Interviewer: The target is phospholipase A2 from Engystomops pustulosus: MVLEVLNRRVSDFNFYGCQCGFGFGRQIVDGIDRCCYELRCCMTPFRTDKCRPQEVSFYYTYRNGTITCDDEDKSGCARKSCECAREAVLCFMGQNFSNLNAKYFFLALCDRGRLPC

The starting binder is an antibody Fv: VH: EVQLQESGPSLVKPSQTLSLTCSVTGDTEYLPFWSWIRKFPGNKLEYMGYIDYYGGTLYHPSLKSRISITRDTSKNQHYLQLSSVTTEDTATYYCANVALGYWGEGTLVTVSA VL: DIVLTQSPATLSVTPGDSVSLSCRASQSVYKFLHWYQQKSHESPRLLIKYSSTLESGIPSRFSGSGSGTDFTLSINSVETEDFGMYFCQQLLDYITTFGGGTKLEIK

Predicted complex (target, then binder):
């Protein structure tokens, strides 16, 4: 989804700001980082031992600028994960990617803790 | 707080592979990467490369053909391998996180026939 | 490659003197510069992060300033434990570089 829609690798976000990927901190440093915060808060309510939204595979269609989640079980792990990922990608499309903020966590600029949802 | 400790042989013969271990203890959950740095005789520091939380590596271009950095997350260890060493690789080797200023004690490795 | 040039190479002082150490980058590194101290037979010790932020546990006689290409480490009233090597390091690149160092020695 990220590569196809944004022409970016998921790894481009691994250390972006404080909220993306591995990121751990109490700040939101820009719009991309806010999108990552919202993604985490979208996925947290339905995470269980049987459903890990960051690891689950899902089906989607990208056509005419529209992202459609194709998993049939609308209450299932894959469907909910896809819907969160879709909203995050749409959020990213409205934001400027900062190459300096892309390594913000790597540079240890984040305050310790986790921003609550 | 994090503590880093280098271990490995202090003497390596030319053409062999230098292998070092970094053991990490303490609060490691916030460490996004682990680095190797060496200090040559004459106090010149060289950043050799790193391995990140996702297992991705980046190496100094001058070492790219000879260097491998790996890790074992279950042991909280990361490893340096430098192949085909020469006497010019004689240095004190450190494991570190340079963004946070965490450095090991360093280990002197001498490359000598 | 970003080259960091430190000056002077050696600085001889008496305890109680105040000193400034210079680090010049070959291109702008913004504020992404650390200062380290390394005493004989010890590991590098982070003093100043991101140009001017004093690391926790470092005495307030140390301070840093500058941005872009010109950076200064200042030591107000040098103490005997301050003698040793001082390095700057830029963190703008993922493969970072270090300056050649300044030796602070007793006069």
């Amino acid at each position: 989804m990220v590569l196809e829609v944004l022409n970016r690798r998921v790894s481009d976000f691994n250390f972006y700001g404080c909220q993306c990927g591995f990121g751990f901190g109490r700040q939101i440093v820009d719009g991309i980082d806010r999108c990552c915060y919202e993604l985490r808060c979208c996925m947290t309510p339905f995470r269980t031992d049987k459903c890990r939204p960051q690891e689950v595979s899902f089906y989607y269609t990208y056509r005419n600028g529209t992202i459609t989640c194709d998993d049939e079980d609308k209450s299932g792990c894959a469907r909910k994960s896809c819907e969160c990922a879709r909203e995050a990608v749409l959020c990213f499309m409205g934001q400027n990617f900062s190459n300096l903020n892309a390594k913000y966590f790597f540079l240890a600029l984040c305050d310790r803790g986790r921003l609550p949802c | 707080e994090v503590q880093l400790q280098e271990s490995g042989p202090s003497l390596v013969k030319p053409s062999q592979t230098l292998s070092l271990t970094c053991s990490v203890t303490g609060d490691t959950e916030y460490l996004p990467f682990w680095s190797w740095i060496r200090k040559f005789p004459g106090n010149k520091l060289e950043y050799m490369g790193y391995i990140d939380y996702y297992g991705g590596t980046l190496y100094h271009p001058s070492l790219k053909s000879r260097i491998s950095i790996t890790r074992d997350t279950s042991k909280n260890q990361h490893y340096l391998q430098l192949s085909s060493v020469t006497t010019e690789d004689t240095a004190t080797y450190y494991c570190a996180n340079v963004a946070l200023g965490y450095w090991g004690e360093g280990t002197l490795v001498t490359v000598s026939a | 490659d970003i080259v960091l040039t430190q000056s002077p190479a050696t600085l001889s002082v008496t305890p109680g003197d105040s000193v400034s150490l210079s680090c010049r980058a070959s291109q702008s590194v913004y504020k992404f510069l650390h200062w380290y101290q390394q005493k004989s037979h010890e590991s590098p010790r982070l003093l100043i992060k991101y140009s001017s932020t004093l690391e926790s546990g470092i005495p307030s006689r140390f301070s840093g300033s500058g941005s872009g290409t010109d950076f200064t480490l200042s030591i107000n009233s040098v103490e005997t434990e301050d003698f040793g090597m001082y390095f700057c390091q830029q963190l703008l690149d993922y493969i970072t570089t270090f300056g050649g160092g300044t030796k602070l020695e007793i006069k």

What is the site like?

Designer: It is largely hydrophobic: F15, F22 and F24 in loops, helical F105, F106 and L107, then loop residues A108 and L109. K103 and R112 add positive charge. Binder residues carry VH or VL, numbered sequentially along each chain; unprefixed residues are the target's. All structures and binding effects here are predictions, not experimental findings.

Interviewer: Does VH D52V make a tighter or looser binder than the start?

Designer: Looser, by prediction. This CDR-H2 aspartate rests against F15, whereas valine meets N14. The binder shifts, breaking the salt bridge from VH D27 to R112, so the cost may extend beyond the substituted position.

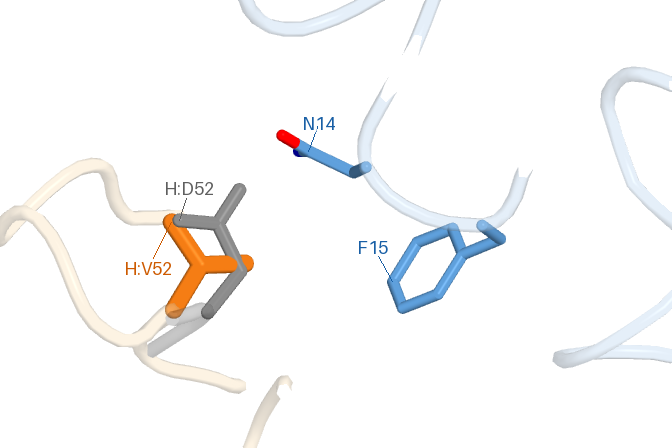
VH D52V near N14 and F15, with the old binder overlaid on the new pose, the old side chain gray, the new orange and target residues blue. Throughout, dashed lines are the polar contacts of just the one model drawn; the text follows the consensus of the predictions, so the two can differ.

Interviewer: Should VH Y50G be avoided?

Designer: Yes, predicted binding drops sharply. The CDR-H2 tyrosine lies against F106, and with glycine no reliable binding arrangement emerges. That aromatic pairing probably anchors the complex.

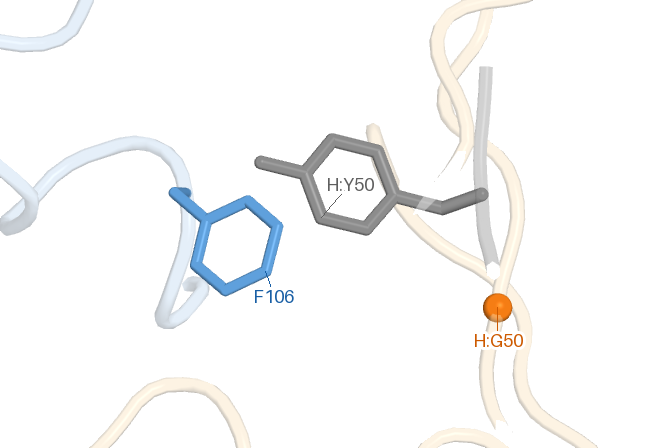
VH Y50G beside target F106.

Interviewer: True or false: with VH Y53M, the binder no longer binds as well.

Designer: False; it is predicted to bind better. In CDR-H2, tyrosine contacts only F22, while methionine reaches F15 too. Its flexible, nonpolar chain may fit both rings more easily. This mutant becomes the best design so far.

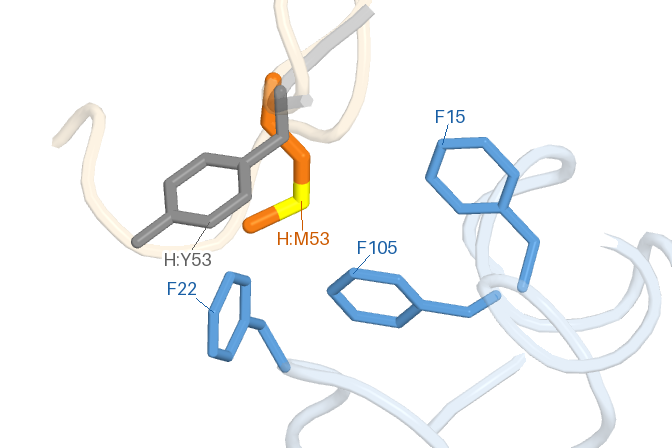
VH Y53M with target F15, F22 and F105.

Interviewer: Is that design a worse binder after VH Y50I and VH M53D?

Designer: Yes, far worse in the model, with no dependable placement. The ring against F106 disappears, and a charge replaces the methionine beside F15 and F22. Either could be responsible.

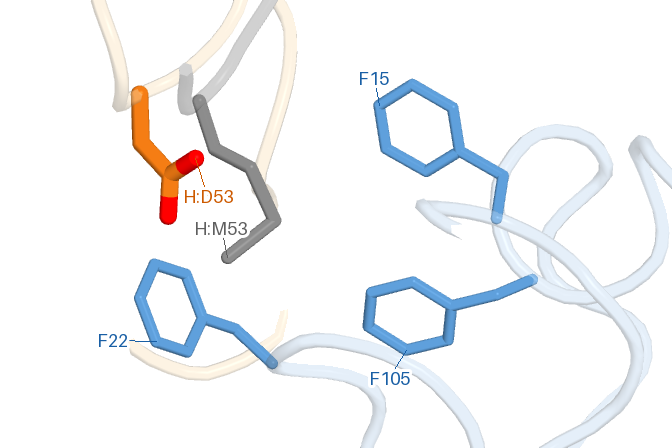
VH M53D overlaid on the earlier pose, with target F15, F22 and F105.

Interviewer: Is complex formation favoured or disfavoured by VH M53Y with VH A99S?

Designer: Strongly disfavoured, by prediction. The restored tyrosine gives up F15. In CDR-H3, serine trades alanine's contact with L107 for a hydrogen bond to the F106 backbone, which may not repay the cost of taking a hydroxyl out of water.

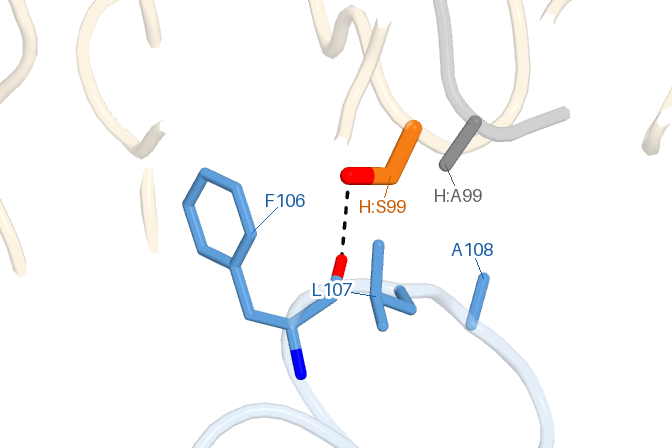
VH A99S with target F106, L107 and A108.

Interviewer: Tighter or looser with VH Y54G, VH L100Y, VL Y50R and VL Y94S?

Designer: Much looser, as modelled. VH Y54 contacts N14, F15 and F22 and hydrogen-bonds to the target backbone; glycine merely grazes F22. VL R50 keeps L109 but loses the bond to L107's backbone, and VL S94 loses F106. VH Y100 still meets A108. Removing three tyrosines probably strips away too much interface.

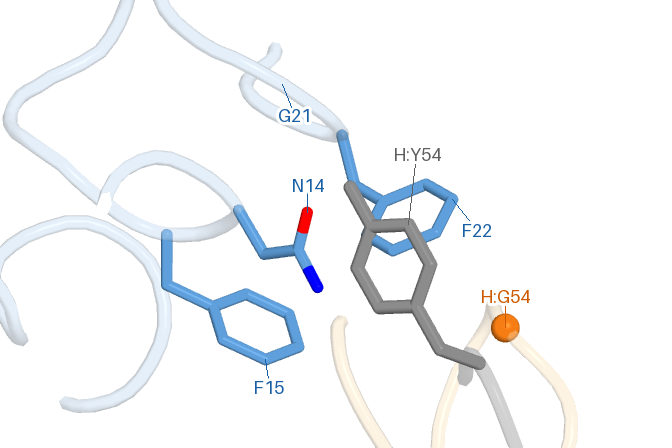
VH Y54G with target N14, F15, G21 and F22.

Interviewer: Should the combination of VH L31I, VH P32F, VH M53Y and VL Y30S be avoided?

Designer: Not necessarily; predicted binding is about the same, though it isn't carried forward. In CDR-H1, VH F32 exchanges F15 and F106 for F22 and F24. VH Y53 loses F15, VL S30 loses target L100, and VH position 31 makes no steady contact either way. New contacts from VH F33 and VL Y94 may compensate.

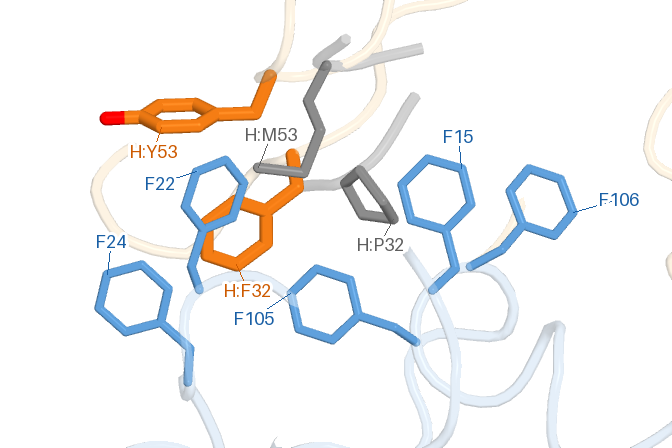
VH P32F and VH M53Y with target F15, F22, F24, F105 and F106.

Interviewer: True or false: VL F32N with VL Y94T weakens binding.

Designer: True, predicted binding is far weaker, and the binder's placement becomes uncertain. VL F32 in CDR-L1 covers target L100 and L107, while VL Y94 in CDR-L3 covers K103 and F106. Small polar replacements probably cannot shield those surfaces, though their separate effects are unknown.

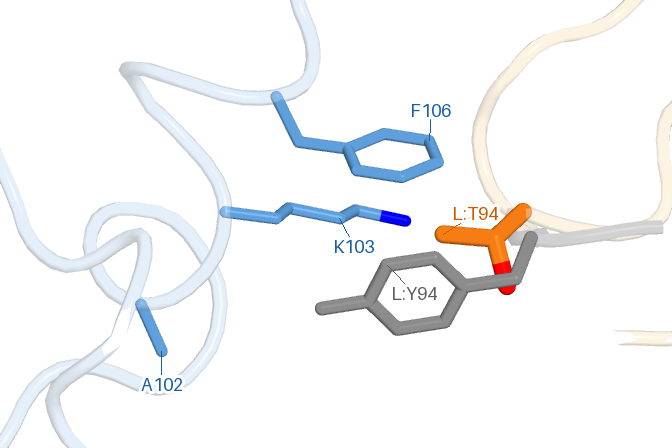
VL Y94T overlaid on the earlier pose, with target A102, K103 and F106.

Interviewer: Is it a worse binder after VH P32F, VH M53F, VH Y54F and VH G56D?

Designer: Yes, it is computed to be far worse. All three new phenylalanines touch F22, but none keeps its predecessor's contact with F15. The hydrogen bonds from VH Y54 also go, and VH D56 adds charge without a steady partner. No single substitution can be blamed.

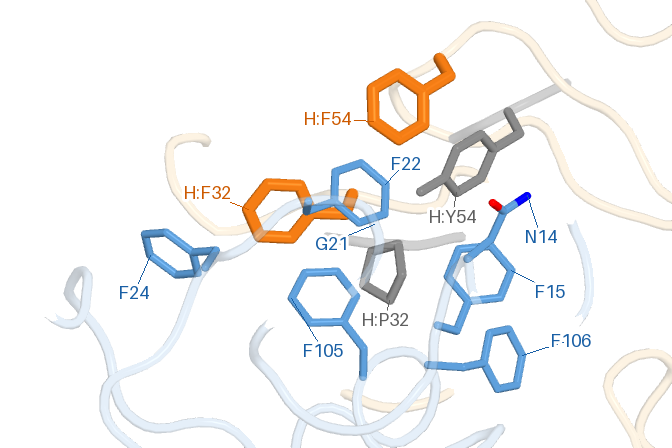
VH Y54F and VH P32F with target residues including F15, F22, F24 and F105.

Interviewer: Do VH L100Y and VL Y30R favour or disfavour the complex?

Designer: They are predicted to favour it, and both join the best design so far. The CDR-H3 tyrosine sits against A108 as leucine does, while the arginine largely gives up target L100. Elsewhere, the VH D27 salt bridge goes, but VH E29 reaches F24, VH Y30 hydrogen-bonds to R112, and VL Y50 bonds to A108's backbone. The benefit may therefore be indirect.

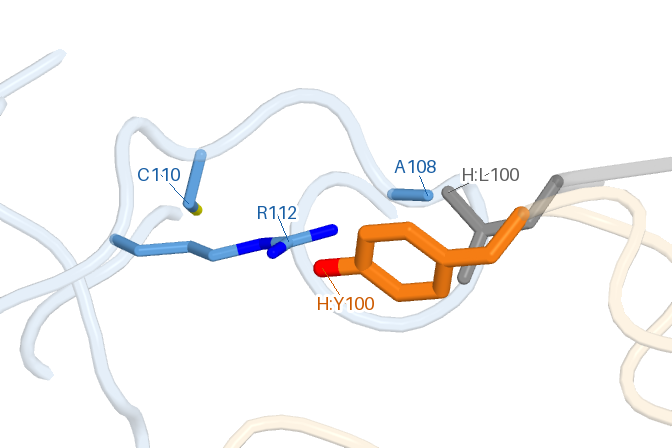
VH L100Y with target A108, C110 and R112.

Interviewer: Relative to that design, is VH P32F with VH Y100V tighter or looser?

Designer: Far looser, by prediction. VH F32 again leaves F15 and F106 for F22 and F24, and valine hardly reaches A108. Hydrogen bonds to R112 also vanish. Since VH P32F appears in a neutral mutant too, shrinking VH Y100 is a plausible but unproven cause.

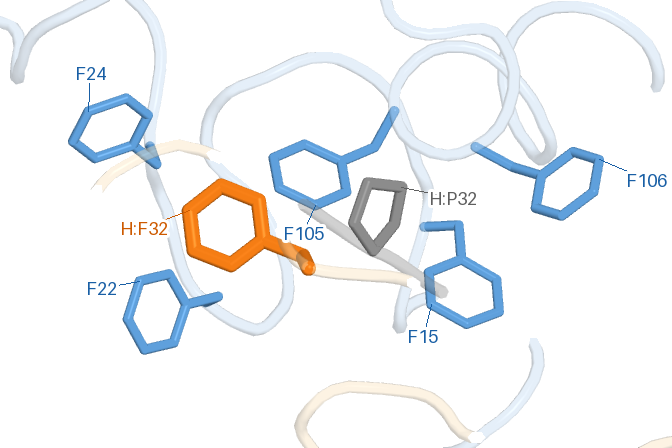
VH P32F with target F15, F22, F24, F105 and F106.

Interviewer: Should VH P32Q with VL Y94F be avoided?

Designer: Yes, modelled binding falls steeply. Glutamine gains F22 but loses F15 and F106, while VL F94 keeps tyrosine's partners and adds F15. A polar amide among aromatic rings may be the problem, and CDR-H2 loses contacts with F15 as well.

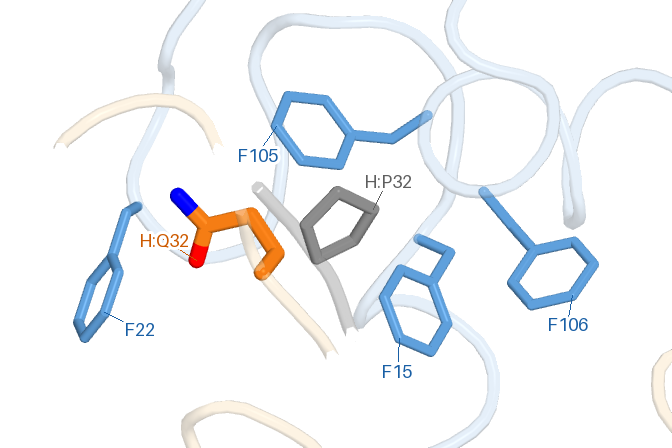
VH P32Q with target F15, F22, F105 and F106.

Interviewer: True or false: the VH Y54T mutant binds less well than the best design so far.

Designer: True, according to the prediction. Threonine keeps its contact with F22 but loses N14, F15 and the backbone hydrogen bonds. It seems too short to span the patch that a ring covers.

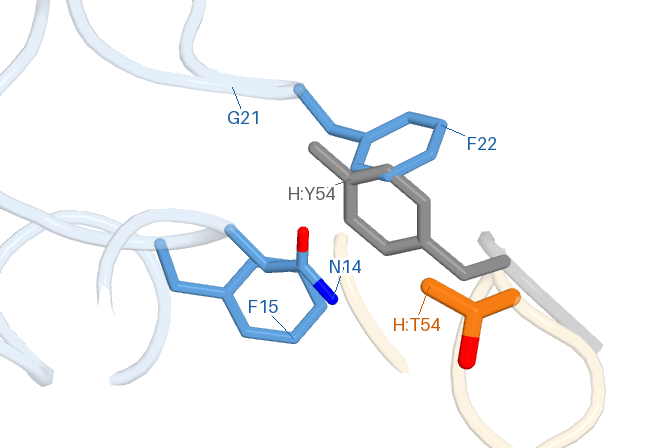
VH Y54T with target N14, F15, G21 and F22.

Interviewer: Is binding worse after VH F33L, VH D52E, VH Y102A and VL F32L?

Designer: Yes, it is predicted to be worse. VH L33 adds F15, and VH E52 moves from F15 to F22. VH A102 cannot keep tyrosine's hydrogen bond to R112, and VL L32 retains L107 but loses target L100. The whole binder shifts, obscuring individual effects.

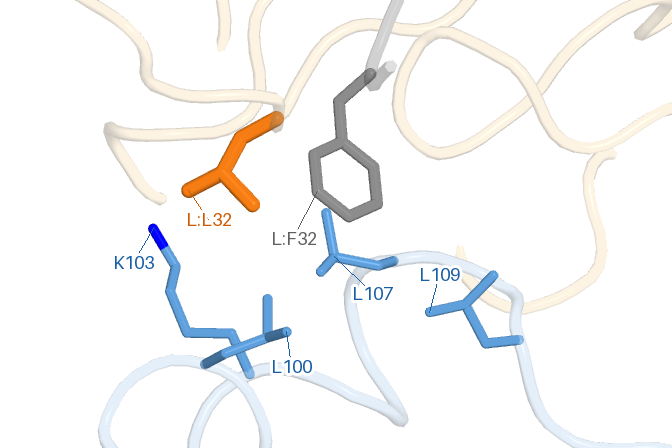
VL F32L with target L100, K103, L107 and L109.

Interviewer: Is complex formation favoured or disfavoured by VH F33Y with VL Y94I?

Designer: Disfavoured, in the model. VH Y33 still meets F106, but VL I94 loses steady contact with K103 and F106. A branched side chain may be a poor stand-in for a flat ring there.

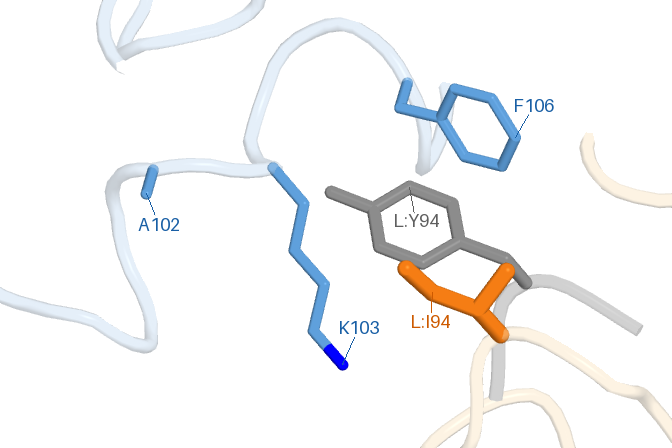
VL Y94I with target A102, K103 and F106.

Interviewer: Tighter or looser with VH Y50A and VH Y54I?

Designer: Much looser by prediction, with no trustworthy arrangement. One ring is removed from F106 and another from N14, F15 and F22. Glycine, isoleucine and alanine at VH position 50 all accompany this result, supporting an anchoring role for tyrosine.

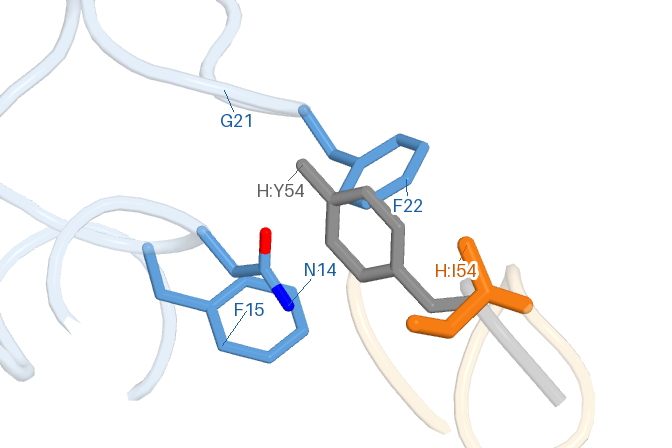
VH Y54I overlaid on the earlier pose, with target N14, F15, G21 and F22.

Interviewer: Should VH M53Y, VH Y54F, VL S52T and VL T96V together be avoided?

Designer: No, they boost predicted binding, and all are kept. VH Y53 lacks methionine's contact with F105 in this background but holds both F15 and F22. VH F54 gives up the hydrogen bonds, yet keeps N14, F15 and F22 and adds G21, suggesting that the ring matters more than the hydroxyl. VL T52 has no steady contact, and VL V96 just brushes F106. The credit belongs to the set.

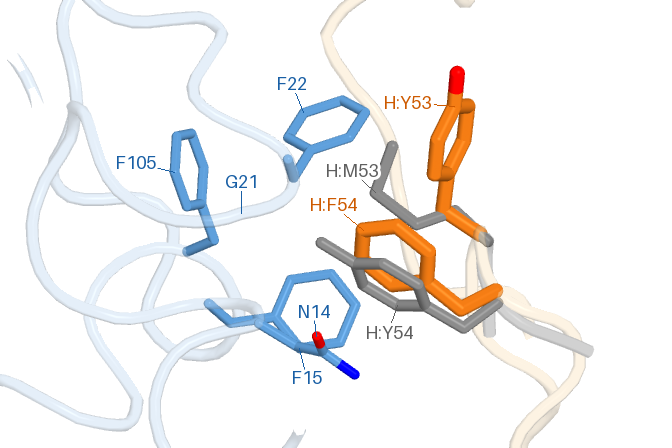
VH Y54F and VH M53Y with target N14, F15, G21, F22 and F105.

Interviewer: True or false: adding VH Y30H and VL D93S weakens binding.

Designer: True, it is expected to bind far less well. Histidine keeps F24 and R112, and serine loses only a faint contact with K103, so local contacts explain little. Elsewhere, VH Y53 and VH F54 both lose F15, which may matter more.

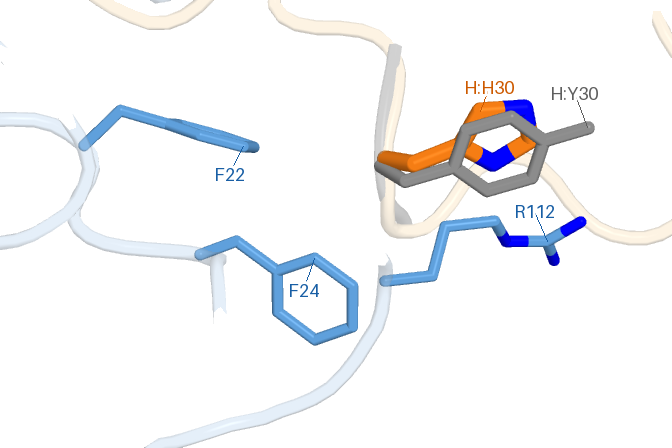
VH Y30H with target F22, F24 and R112.

Interviewer: Which design is best overall?

Designer: The one carrying VH Y54F, VH L100Y, VL Y30R, VL S52T and VL T96V, with VH position 53 back to tyrosine. It is predicted to bind far better than the start: VH: EVQLQESGPSLVKPSQTLSLTCSVTGDTEYLPFWSWIRKFPGNKLEYMGYIDYFGGTLYHPSLKSRISITRDTSKNQHYLQLSSVTTEDTATYYCANVAYGYWGEGTLVTVSA VL: DIVLTQSPATLSVTPGDSVSLSCRASQSVRKFLHWYQQKSHESPRLLIKYSTTLESGIPSRFSGSGSGTDFTLSINSVETEDFGMYFCQQLLDYIVTFGGGTKLEIK

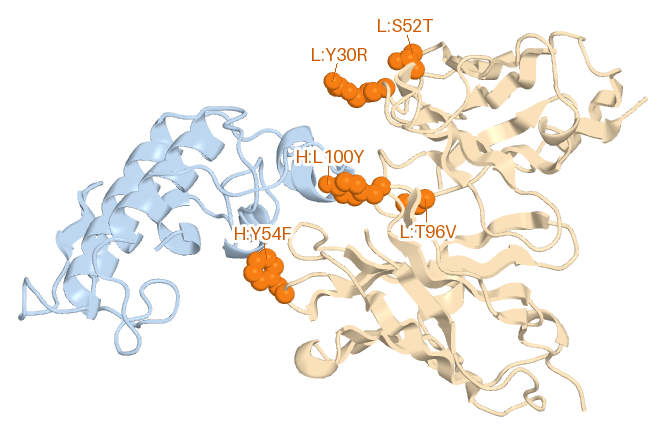
The final complex, with the target pale blue, the binder pale orange and side chains that differ from the start as orange spheres.

Interviewer: What does this target want from a binder?

Designer: The predictions favour aromatic cover for its hydrophobic surface: VH Y50, VH F33 and VL Y94 around F106, VL F32 on L107, and a ring at VH position 54 across F15 and F22. VH position 53 takes methionine or tyrosine, depending on its surroundings. They also favour designs that keep VH Y30 against F24 and R112, VH Y100 against A108, and VL Y50 hydrogen-bonded to the target backbone.

They disfavour shrinking VH positions 50 and 54, where single substitutions give the clearest evidence. Combined mutants also caution against replacing the VL rings at positions 32 and 94 with smaller side chains, or putting glutamine, aspartate and serine at VH positions 32, 53 and 99 respectively, where the target presents nonpolar partners.